# Editing an antibody Fv against YjbR

The binder covers a patch of the YjbR protein, from the Bacteroidota/Chlorobiota group, where strands, loops and helices present aromatic and aliphatic side chains among several lysines. It is an antibody Fv, with residues numbered sequentially along each chain shown rather than by an antibody scheme. Its residues are labelled heavy or light. All structures and binding outcomes here are computed predictions, not measurements.

Target sequence: MITIEAFRTLALALPEATEEPHFEKISFRIKKKIFATIDEKKNLGVFKFNEIDQSVFCASSELIFYPIPNKWGKQGWTFVDLARVPTEMFEDALSISYNTVAPKKR

Starting design: VH: QVQLVQSGAEVKKPGASVKVSCKASGYDSAESLAHWVRQAPGQGLEWMGYIDLAEGDAKYNEKFRGKATMTSDTSASTAYMELSSLRSDDTAVYYCARELQFDGYFDYWGQGTTVTVSS VL: DIVMTQSPSTLSASVGDRVTITCKASQDVKLFLAWYQQKPGKAPKLLISDAKTLASGVPSRFSGSGSGTEFTLTISSLQPDDFATYFCQQNLYLPYTFGQGTKLEIK

Backbone model:
Amino acid sequence: MITIEAFRTLALALPEATEEPHFEKISFRIKKKIFATIDEKKNLGVFKFNEIDQSVFCASSELIFYPIPNKWGKQGWTFVDLARVPTEMFEDALSISYNTVAPKKR
Amino acid sequence: QVQLVQSGAEVKKPGASVKVSCKASGYDSAESLAHWVRQAPGQGLEWMGYIDLAEGDAKYNEKFRGKATMTSDTSASTAYMELSSLRSDDTAVYYCARELQFDGYFDYWGQGTTVTVSS
Amino acid sequence: DIVMTQSPSTLSASVGDRVTITCKASQDVKLFLAWYQQKPGKAPKLLISDAKTLASGVPSRFSGSGSGTEFTLTISSLQPDDFATYFCQQNLYLPYTFGQGTKLEIK
Repeated sequence: MITIEAFRTLALALPEATEEPHFEKISFRIKKKIFATIDEKKNLGVFKFNEIDQSVFCASSELIFYPIPNKWGKQGWTFVDLARVPTEMFEDALSISYNTVAPKKR
Repeated sequence: QVQLVQSGAEVKKPGASVKVSCKASGYDSAESLAHWVRQAPGQGLEWMGYIDLAEGDAKYNEKFRGKATMTSDTSASTAYMELSSLRSDDTAVYYCARELQFDGYFDYWGQGTTVTVSS
Repeated sequence: DIVMTQSPSTLSASVGDRVTITCKASQDVKLFLAWYQQKPGKAPKLLISDAKTLASGVPSRFSGSGSGTEFTLTISSLQPDDFATYFCQQNLYLPYTFGQGTKLEIK
């Protein structure tokens, strides 16, 4: 289980992370690119994974992590159920999403 | 304020083509998709496909592959749809509609463009 | 493609009536269903997203329910402005598909 406030604290601790509105959701961004969102009404987070990581998270947790339907899921965007996700798994997923989105370095 | 403004009505003969435009304003289109939906006279709504205004990639309903070509002008925040080899059963109102990132539903719609194909 | 079937196709009702419109999906679409209202000569307007969530500015007399394959739109006390055609739409699988529509007419 991850509270909205814990989500915000962990996301903003990542280097250069910012928080911005994303329509009626909260978004967390690095260099203006979204690496996570919170939908408070649905108690869902969103992360971006590459194809391998998405498969791993979705297979290891029945309906805790699942691809967003259609184009978004095919691009790696993945729902996380904030009520059911274990804290350690959430922290790993958040870090992986941030690194997936962050600008590449040499 | 969010707006989707479409080009005006068109009357065409069978075999011609038509290009409909949809100009988006009042929001950052890089975080949304522009969808095209048709409605034949007295009929329901039919999804045709979408285009990503920022990246220009399109996804089509297979029914309209080869009939519709979706393009964009990112600098003008404008989506286009060209219909080729028009037939009388292409007569419809064509709407553009916004899908916000991660939504799947259409919260803002253009006013519609009536395309009439008659001999 | 997922077939969305609305019933009834036409509904006659009076101001003040409680009306319900159903939408059935040919496969499980979970909660990924929206409702739209369309008046003659106008674009559709979003009423409800995610089966149950009212869109901004939509009166509370509108409500949505259901999940999986069966969904209901309810208007608790019909107003003159509510005479229109209503469409459901599934948004879990491409191509997105709409129900055939329900025309709500004044009795």

Each mutant is made from, and compared with, the working design, meaning the best one so far.

1. Q: Could you tell me whether light Y96H improves predicted affinity? A: No, predicted affinity drops. Light Tyr96, in CDR-L3, lies against target Asn70 and hydrogen-bonds to it. The shorter histidine may not reach, but the mutant has no reliable pose to confirm this.

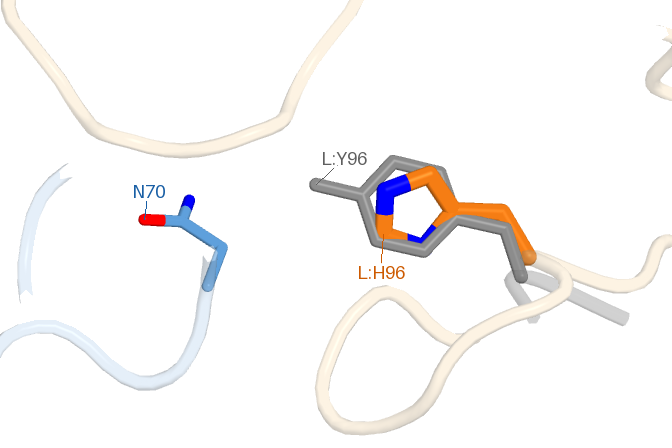
Light Y96H beside target Asn70, with the old side chain gray, the new one orange and the target blue. Only one of the repeated predictions is pictured each time, with dashes for its possible hydrogen bonds; only those that persist from model to model count as bonds in the text.

2. Q: Is heavy L33Y neutral for modelled binding? A: No, it is predicted to be very detrimental. Heavy Leu33, in CDR-H1, rests against target Lys71 and Trp72. A tyrosine ring may be too bulky for that space, though its placement is uncertain.

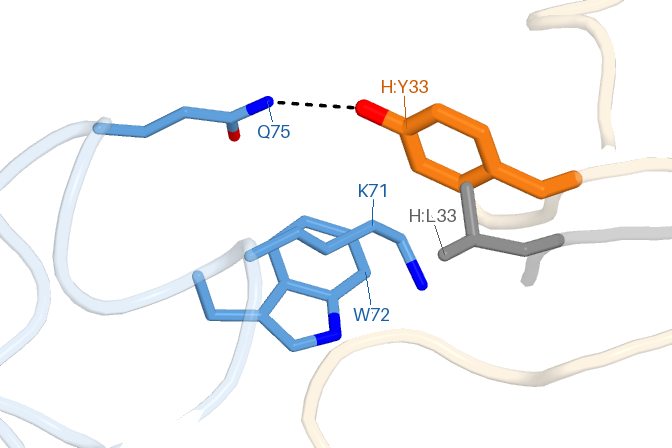
Heavy L33Y with target Lys71, Trp72 and Gln75.

3. Q: Does heavy E99R impair predicted binding? A: Yes, severely. Heavy Glu99, in CDR-H3, touches target Trp72 and forms a hydrogen bond with it. Arginine leaves the pose unresolved, perhaps because a long, positive side chain fits poorly beside this lysine-rich surface.

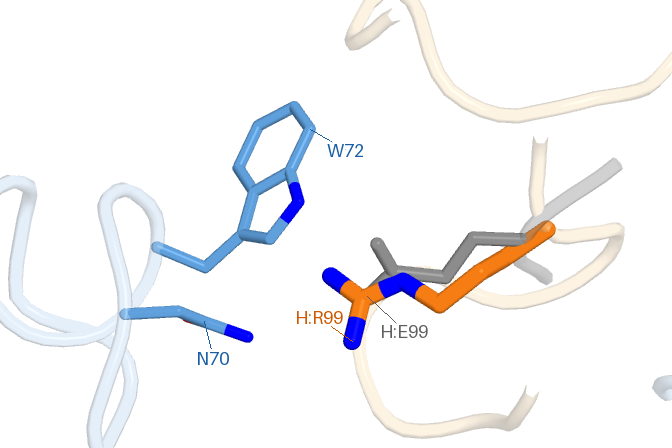
Heavy E99R with target Asn70 and Trp72.

4. Q: Quick check on heavy L33I: gain, loss, or wash? A: A large predicted loss, with no dependable pose. Isoleucine matches leucine in size and greasiness but branches closer to the backbone. Together with the tyrosine result, this suggests that packing against target Lys71 and Trp72 depends on leucine's particular shape.

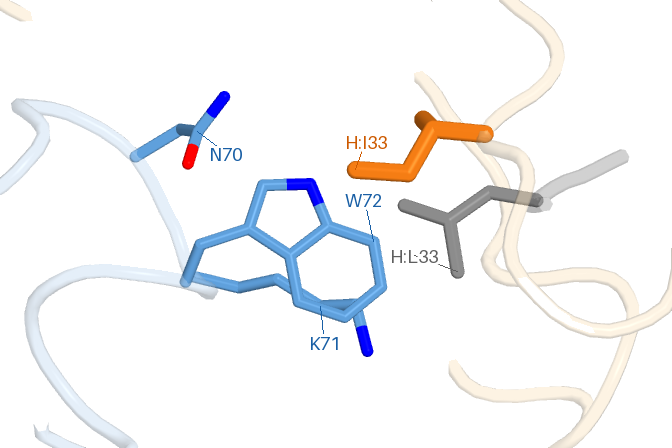
Heavy L33I with target Asn70, Lys71 and Trp72.

5. Q: Would light L94D improve computed affinity? A: No, computed affinity falls. Neither leucine nor aspartate at this CDR-L3 position touches the target consistently, so the contacts do not explain the loss.

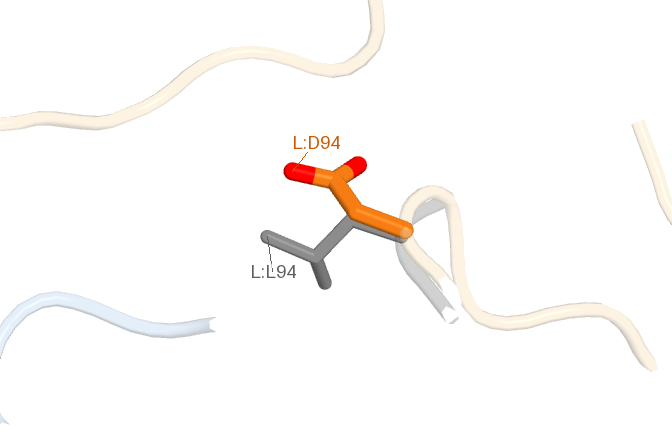
Light L94D, with the old binder laid onto the new pose and no target residue close enough to draw.

6. Q: Is heavy E99F a neutral change for predicted binding? A: No, it is detrimental. Phenylalanine cannot make glutamate's hydrogen bond to target Trp72, and the complex is not modelled with confidence. Like arginine, it adds bulk, which could be their shared problem.

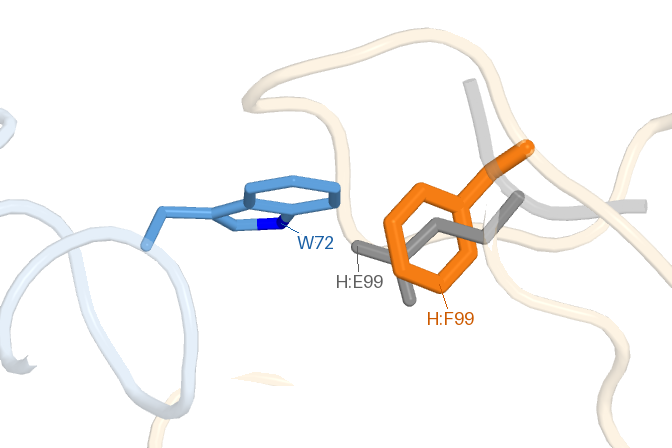
Heavy E99F laid onto the earlier design's pose, with target Trp72.

7. Q: Does light L94V impair modelled binding? A: Yes, modelled binding weakens. Valine, like the original leucine, makes no lasting target contact. Since both a charged and a smaller hydrophobic replacement lose ground, light Leu94 may help shape its own loop.

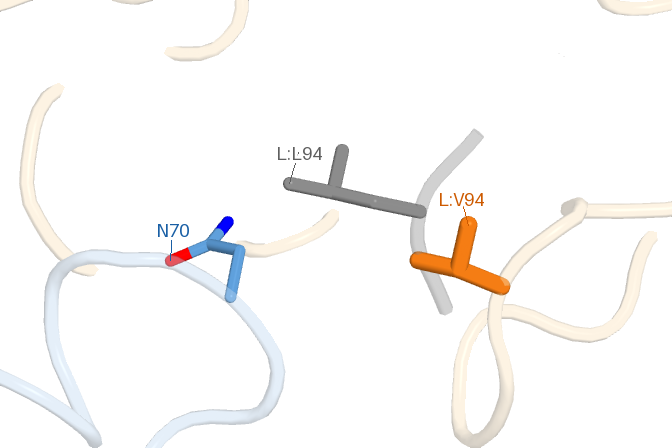
Light L94V with target Asn70.

8. Q: Heavy E31S: gain, loss, or wash? A: A predicted gain, and the edit enters the working design. Heavy Glu31, in CDR-H1, forms a salt bridge with target Arg29, hydrogen-bonds to target His22, and leans on both that histidine and target Phe23. Serine keeps only the Phe23 contact. Elsewhere, heavy Tyr50 gains packing on target Asn70 and a hydrogen bond to the backbone of target Lys71. The backbone of heavy Gln101 bonds to target Lys25, while light Phe32 leaves target Pro69. Giving up a salt bridge may let the whole interface settle more favorably.

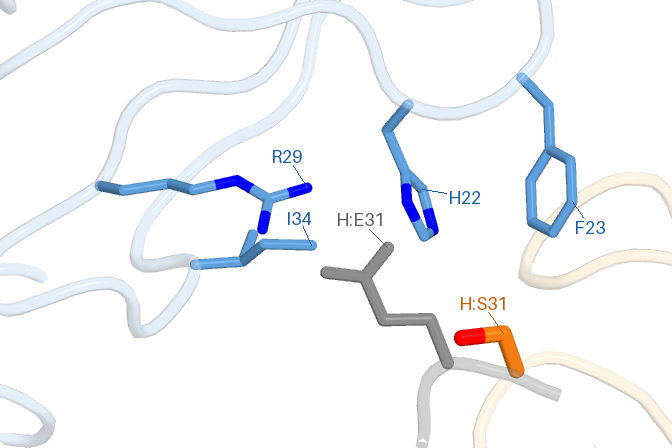
Heavy E31S with target His22, Phe23, Arg29 and Ile34.

9. Q: Can you tell me whether heavy S31K improves predicted affinity? A: Yes, predicted affinity improves, and lysine is carried forward. Where serine touches only target Phe23, lysine also reaches target His22. Its long hydrocarbon stem plausibly suits these two rings, and it forms no salt bridge.

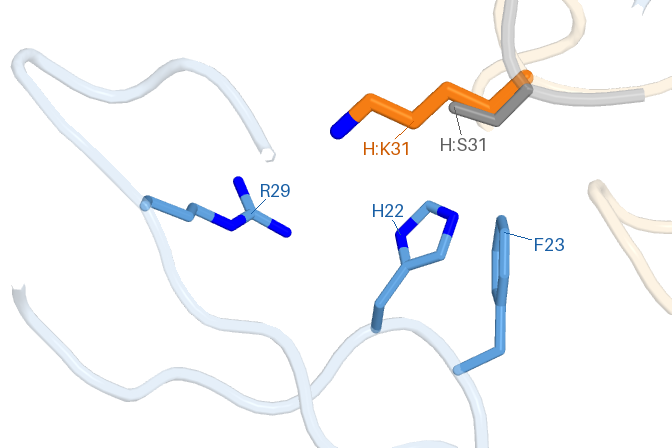
Heavy S31K with target His22, Phe23 and Arg29.

10. Q: Is heavy E99T neutral as far as computed binding goes? A: Yes, about neutral, so glutamate stays. In the current working design, heavy Glu99 hydrogen-bonds to target Asn70, whereas threonine has no consistent partner. The backbone of heavy Gln101 now bonds to target Asn70 instead of target Lys25, and heavy Asp103 gains a salt bridge with target Lys42. Heavy Gln101 loses its packing on target His22, as does heavy Phe102 on target Lys25. These exchanges may cancel out. Threonine's tolerance suggests that arginine and phenylalanine suffer more from size than from the missing acid.

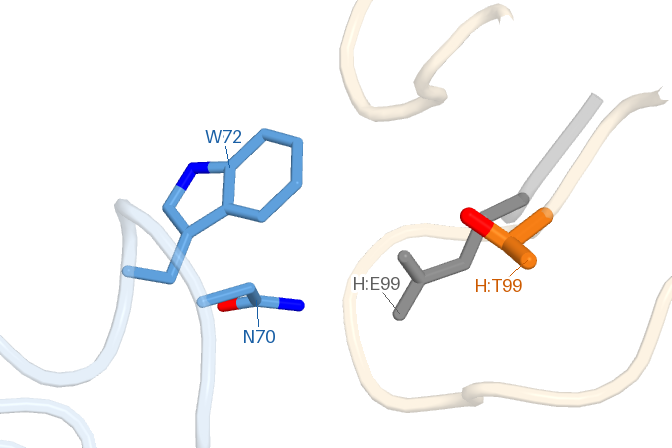
Heavy E99T with target Asn70 and Trp72.

11. Q: Does light N91V impair predicted binding? A: Yes, it does. Both side chains at this CDR-L3 position only graze target Pro69, but light Phe32 loses contact with target Lys42, and light Leu92 with target Tyr66. That lost packing may outweigh the relief of light Asp50 no longer sitting near the like-charged target Asp39.

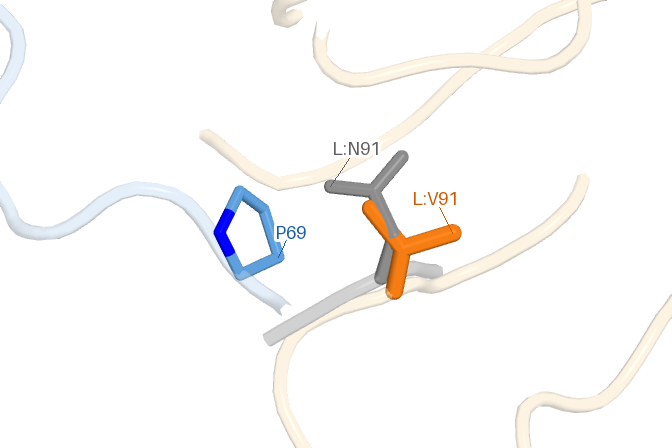
Light N91V with target Pro69, the old binder laid onto the new pose.

12. Q: Quick check on heavy F102M: gain, loss, or wash? A: A large predicted loss. Heavy Phe102, in CDR-H3, nestles among target Lys25, Thr37, Val46, Ile68, Trp72 and Trp77. Methionine yields no trustworthy pose. A flexible chain probably cannot fill this largely hydrophobic pocket as a flat, rigid ring does.

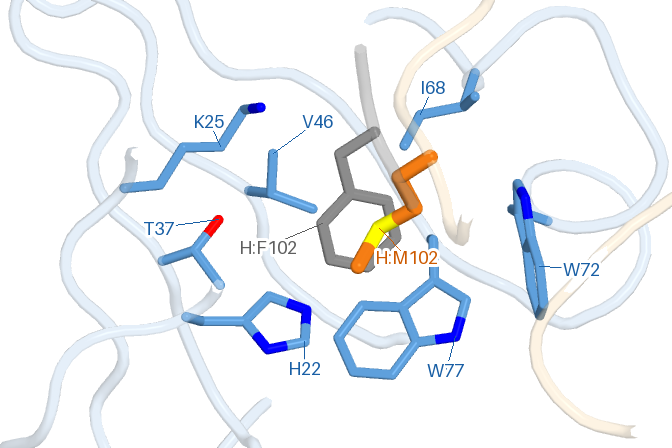
Heavy F102M with target His22, Lys25, Thr37, Val46, Ile68, Trp72 and Trp77.

13. Q: Would heavy Q101I improve modelled affinity? A: No, modelled affinity drops sharply. Isoleucine preserves this CDR-H3 position's packing on target His22 and Trp72, but the side-chain hydrogen bond to His22 and the backbone bond to target Lys25 both disappear. Heavy Phe102 also loses touch with that lysine. The polar bonds appear to matter, and parting the like charges of heavy Lys59 and target Lys74 does not compensate.

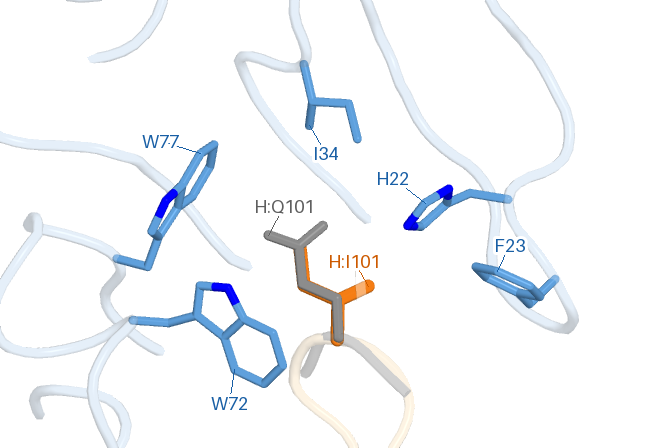
Heavy Q101I with target His22, Phe23, Ile34, Trp72 and Trp77.

14. Q: Is heavy G104L neutral for predicted binding? A: No, it is beneficial, and it joins the working design. Heavy Gly104, in CDR-H3, has no stable target contact, while leucine reaches target Pro69 and Phe79. Covering these nonpolar rings is the likely benefit. Light Phe32 loses its contact with target Lys42, but light Asp50 is no longer close to target Asp39, which may ease repulsion.

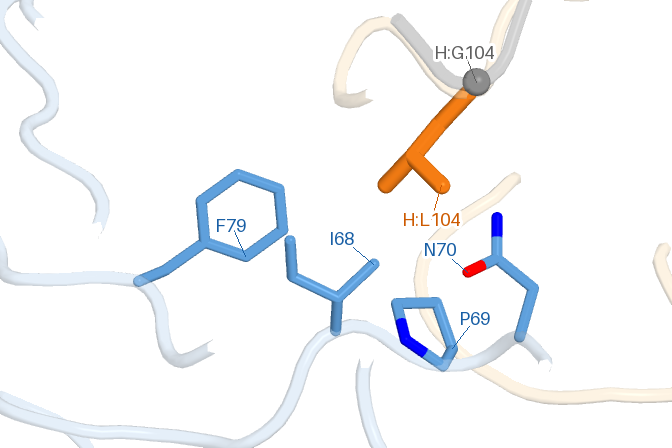
Heavy G104L with target Ile68, Pro69, Asn70 and Phe79.

15. Q: Does heavy S32D impair computed binding? A: Yes, greatly, so serine stays. Heavy Ser32, in CDR-H1, only brushes target Trp72, and aspartate only brushes target Phe23. Yet heavy Lys31 loses target His22 and Phe23, and heavy Leu33 loses target Asn70, while heavy Tyr27 picks up Phe23. The larger, charged side chain seems to disturb the loop around it.

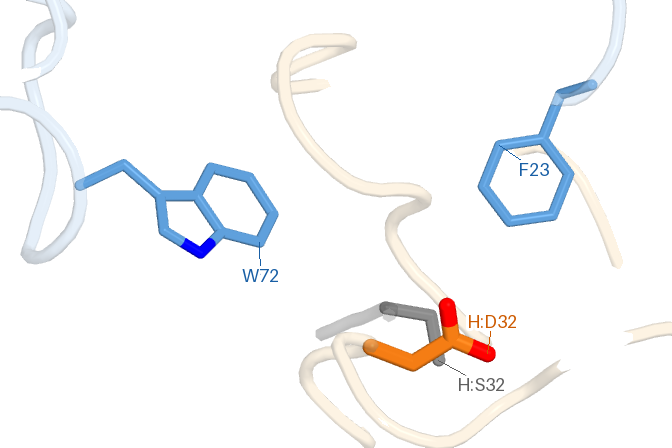
Heavy S32D with target Phe23 and Trp72.

The best design overall carries heavy E31K, reached through serine, and heavy G104L. It is predicted to bind far better than the start, and its interface is modelled with confidence.

Final design: VH: QVQLVQSGAEVKKPGASVKVSCKASGYDSAKSLAHWVRQAPGQGLEWMGYIDLAEGDAKYNEKFRGKATMTSDTSASTAYMELSSLRSDDTAVYYCARELQFDLYFDYWGQGTTVTVSS VL: DIVMTQSPSTLSASVGDRVTITCKASQDVKLFLAWYQQKPGKAPKLLISDAKTLASGVPSRFSGSGSGTEFTLTISSLQPDDFATYFCQQNLYLPYTFGQGTKLEIK

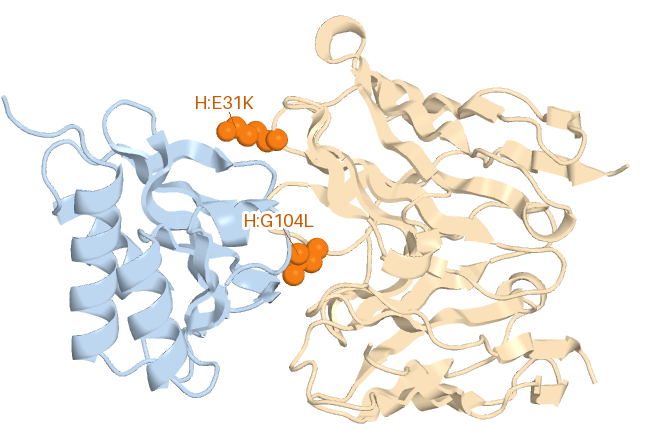
The final complex, with the target pale blue, the binder pale orange and the side chains from heavy E31K and G104L as orange spheres.

Against this target, the predictions favor an interface centered on CDR-H3. It has an aromatic ring at heavy 102 in the pocket lined by target Val46, Ile68, Trp72 and Trp77, a hydrogen-bonding glutamine at heavy 101, and a leucine at heavy 104 over target Pro69 and Phe79. In CDR-H1 they favor lysine at heavy 31 against target His22 and Phe23, and leucine at heavy 33 against target Lys71 and Trp72. Around this core, acids meet the target's lysines: heavy Asp52, Glu55 and Asp57 pair with target Lys71, heavy Asp103 with target Lys25, and light Asp50 with target Lys42, although no mutant tests these acids directly.

The predictions disfavor bulky residues at heavy 99, aspartate at heavy 32, and even conservative-looking swaps at heavy 33 and 102. They also favor keeping light Asn91, Leu94 and Tyr96, although these contribute little direct contact to the final model.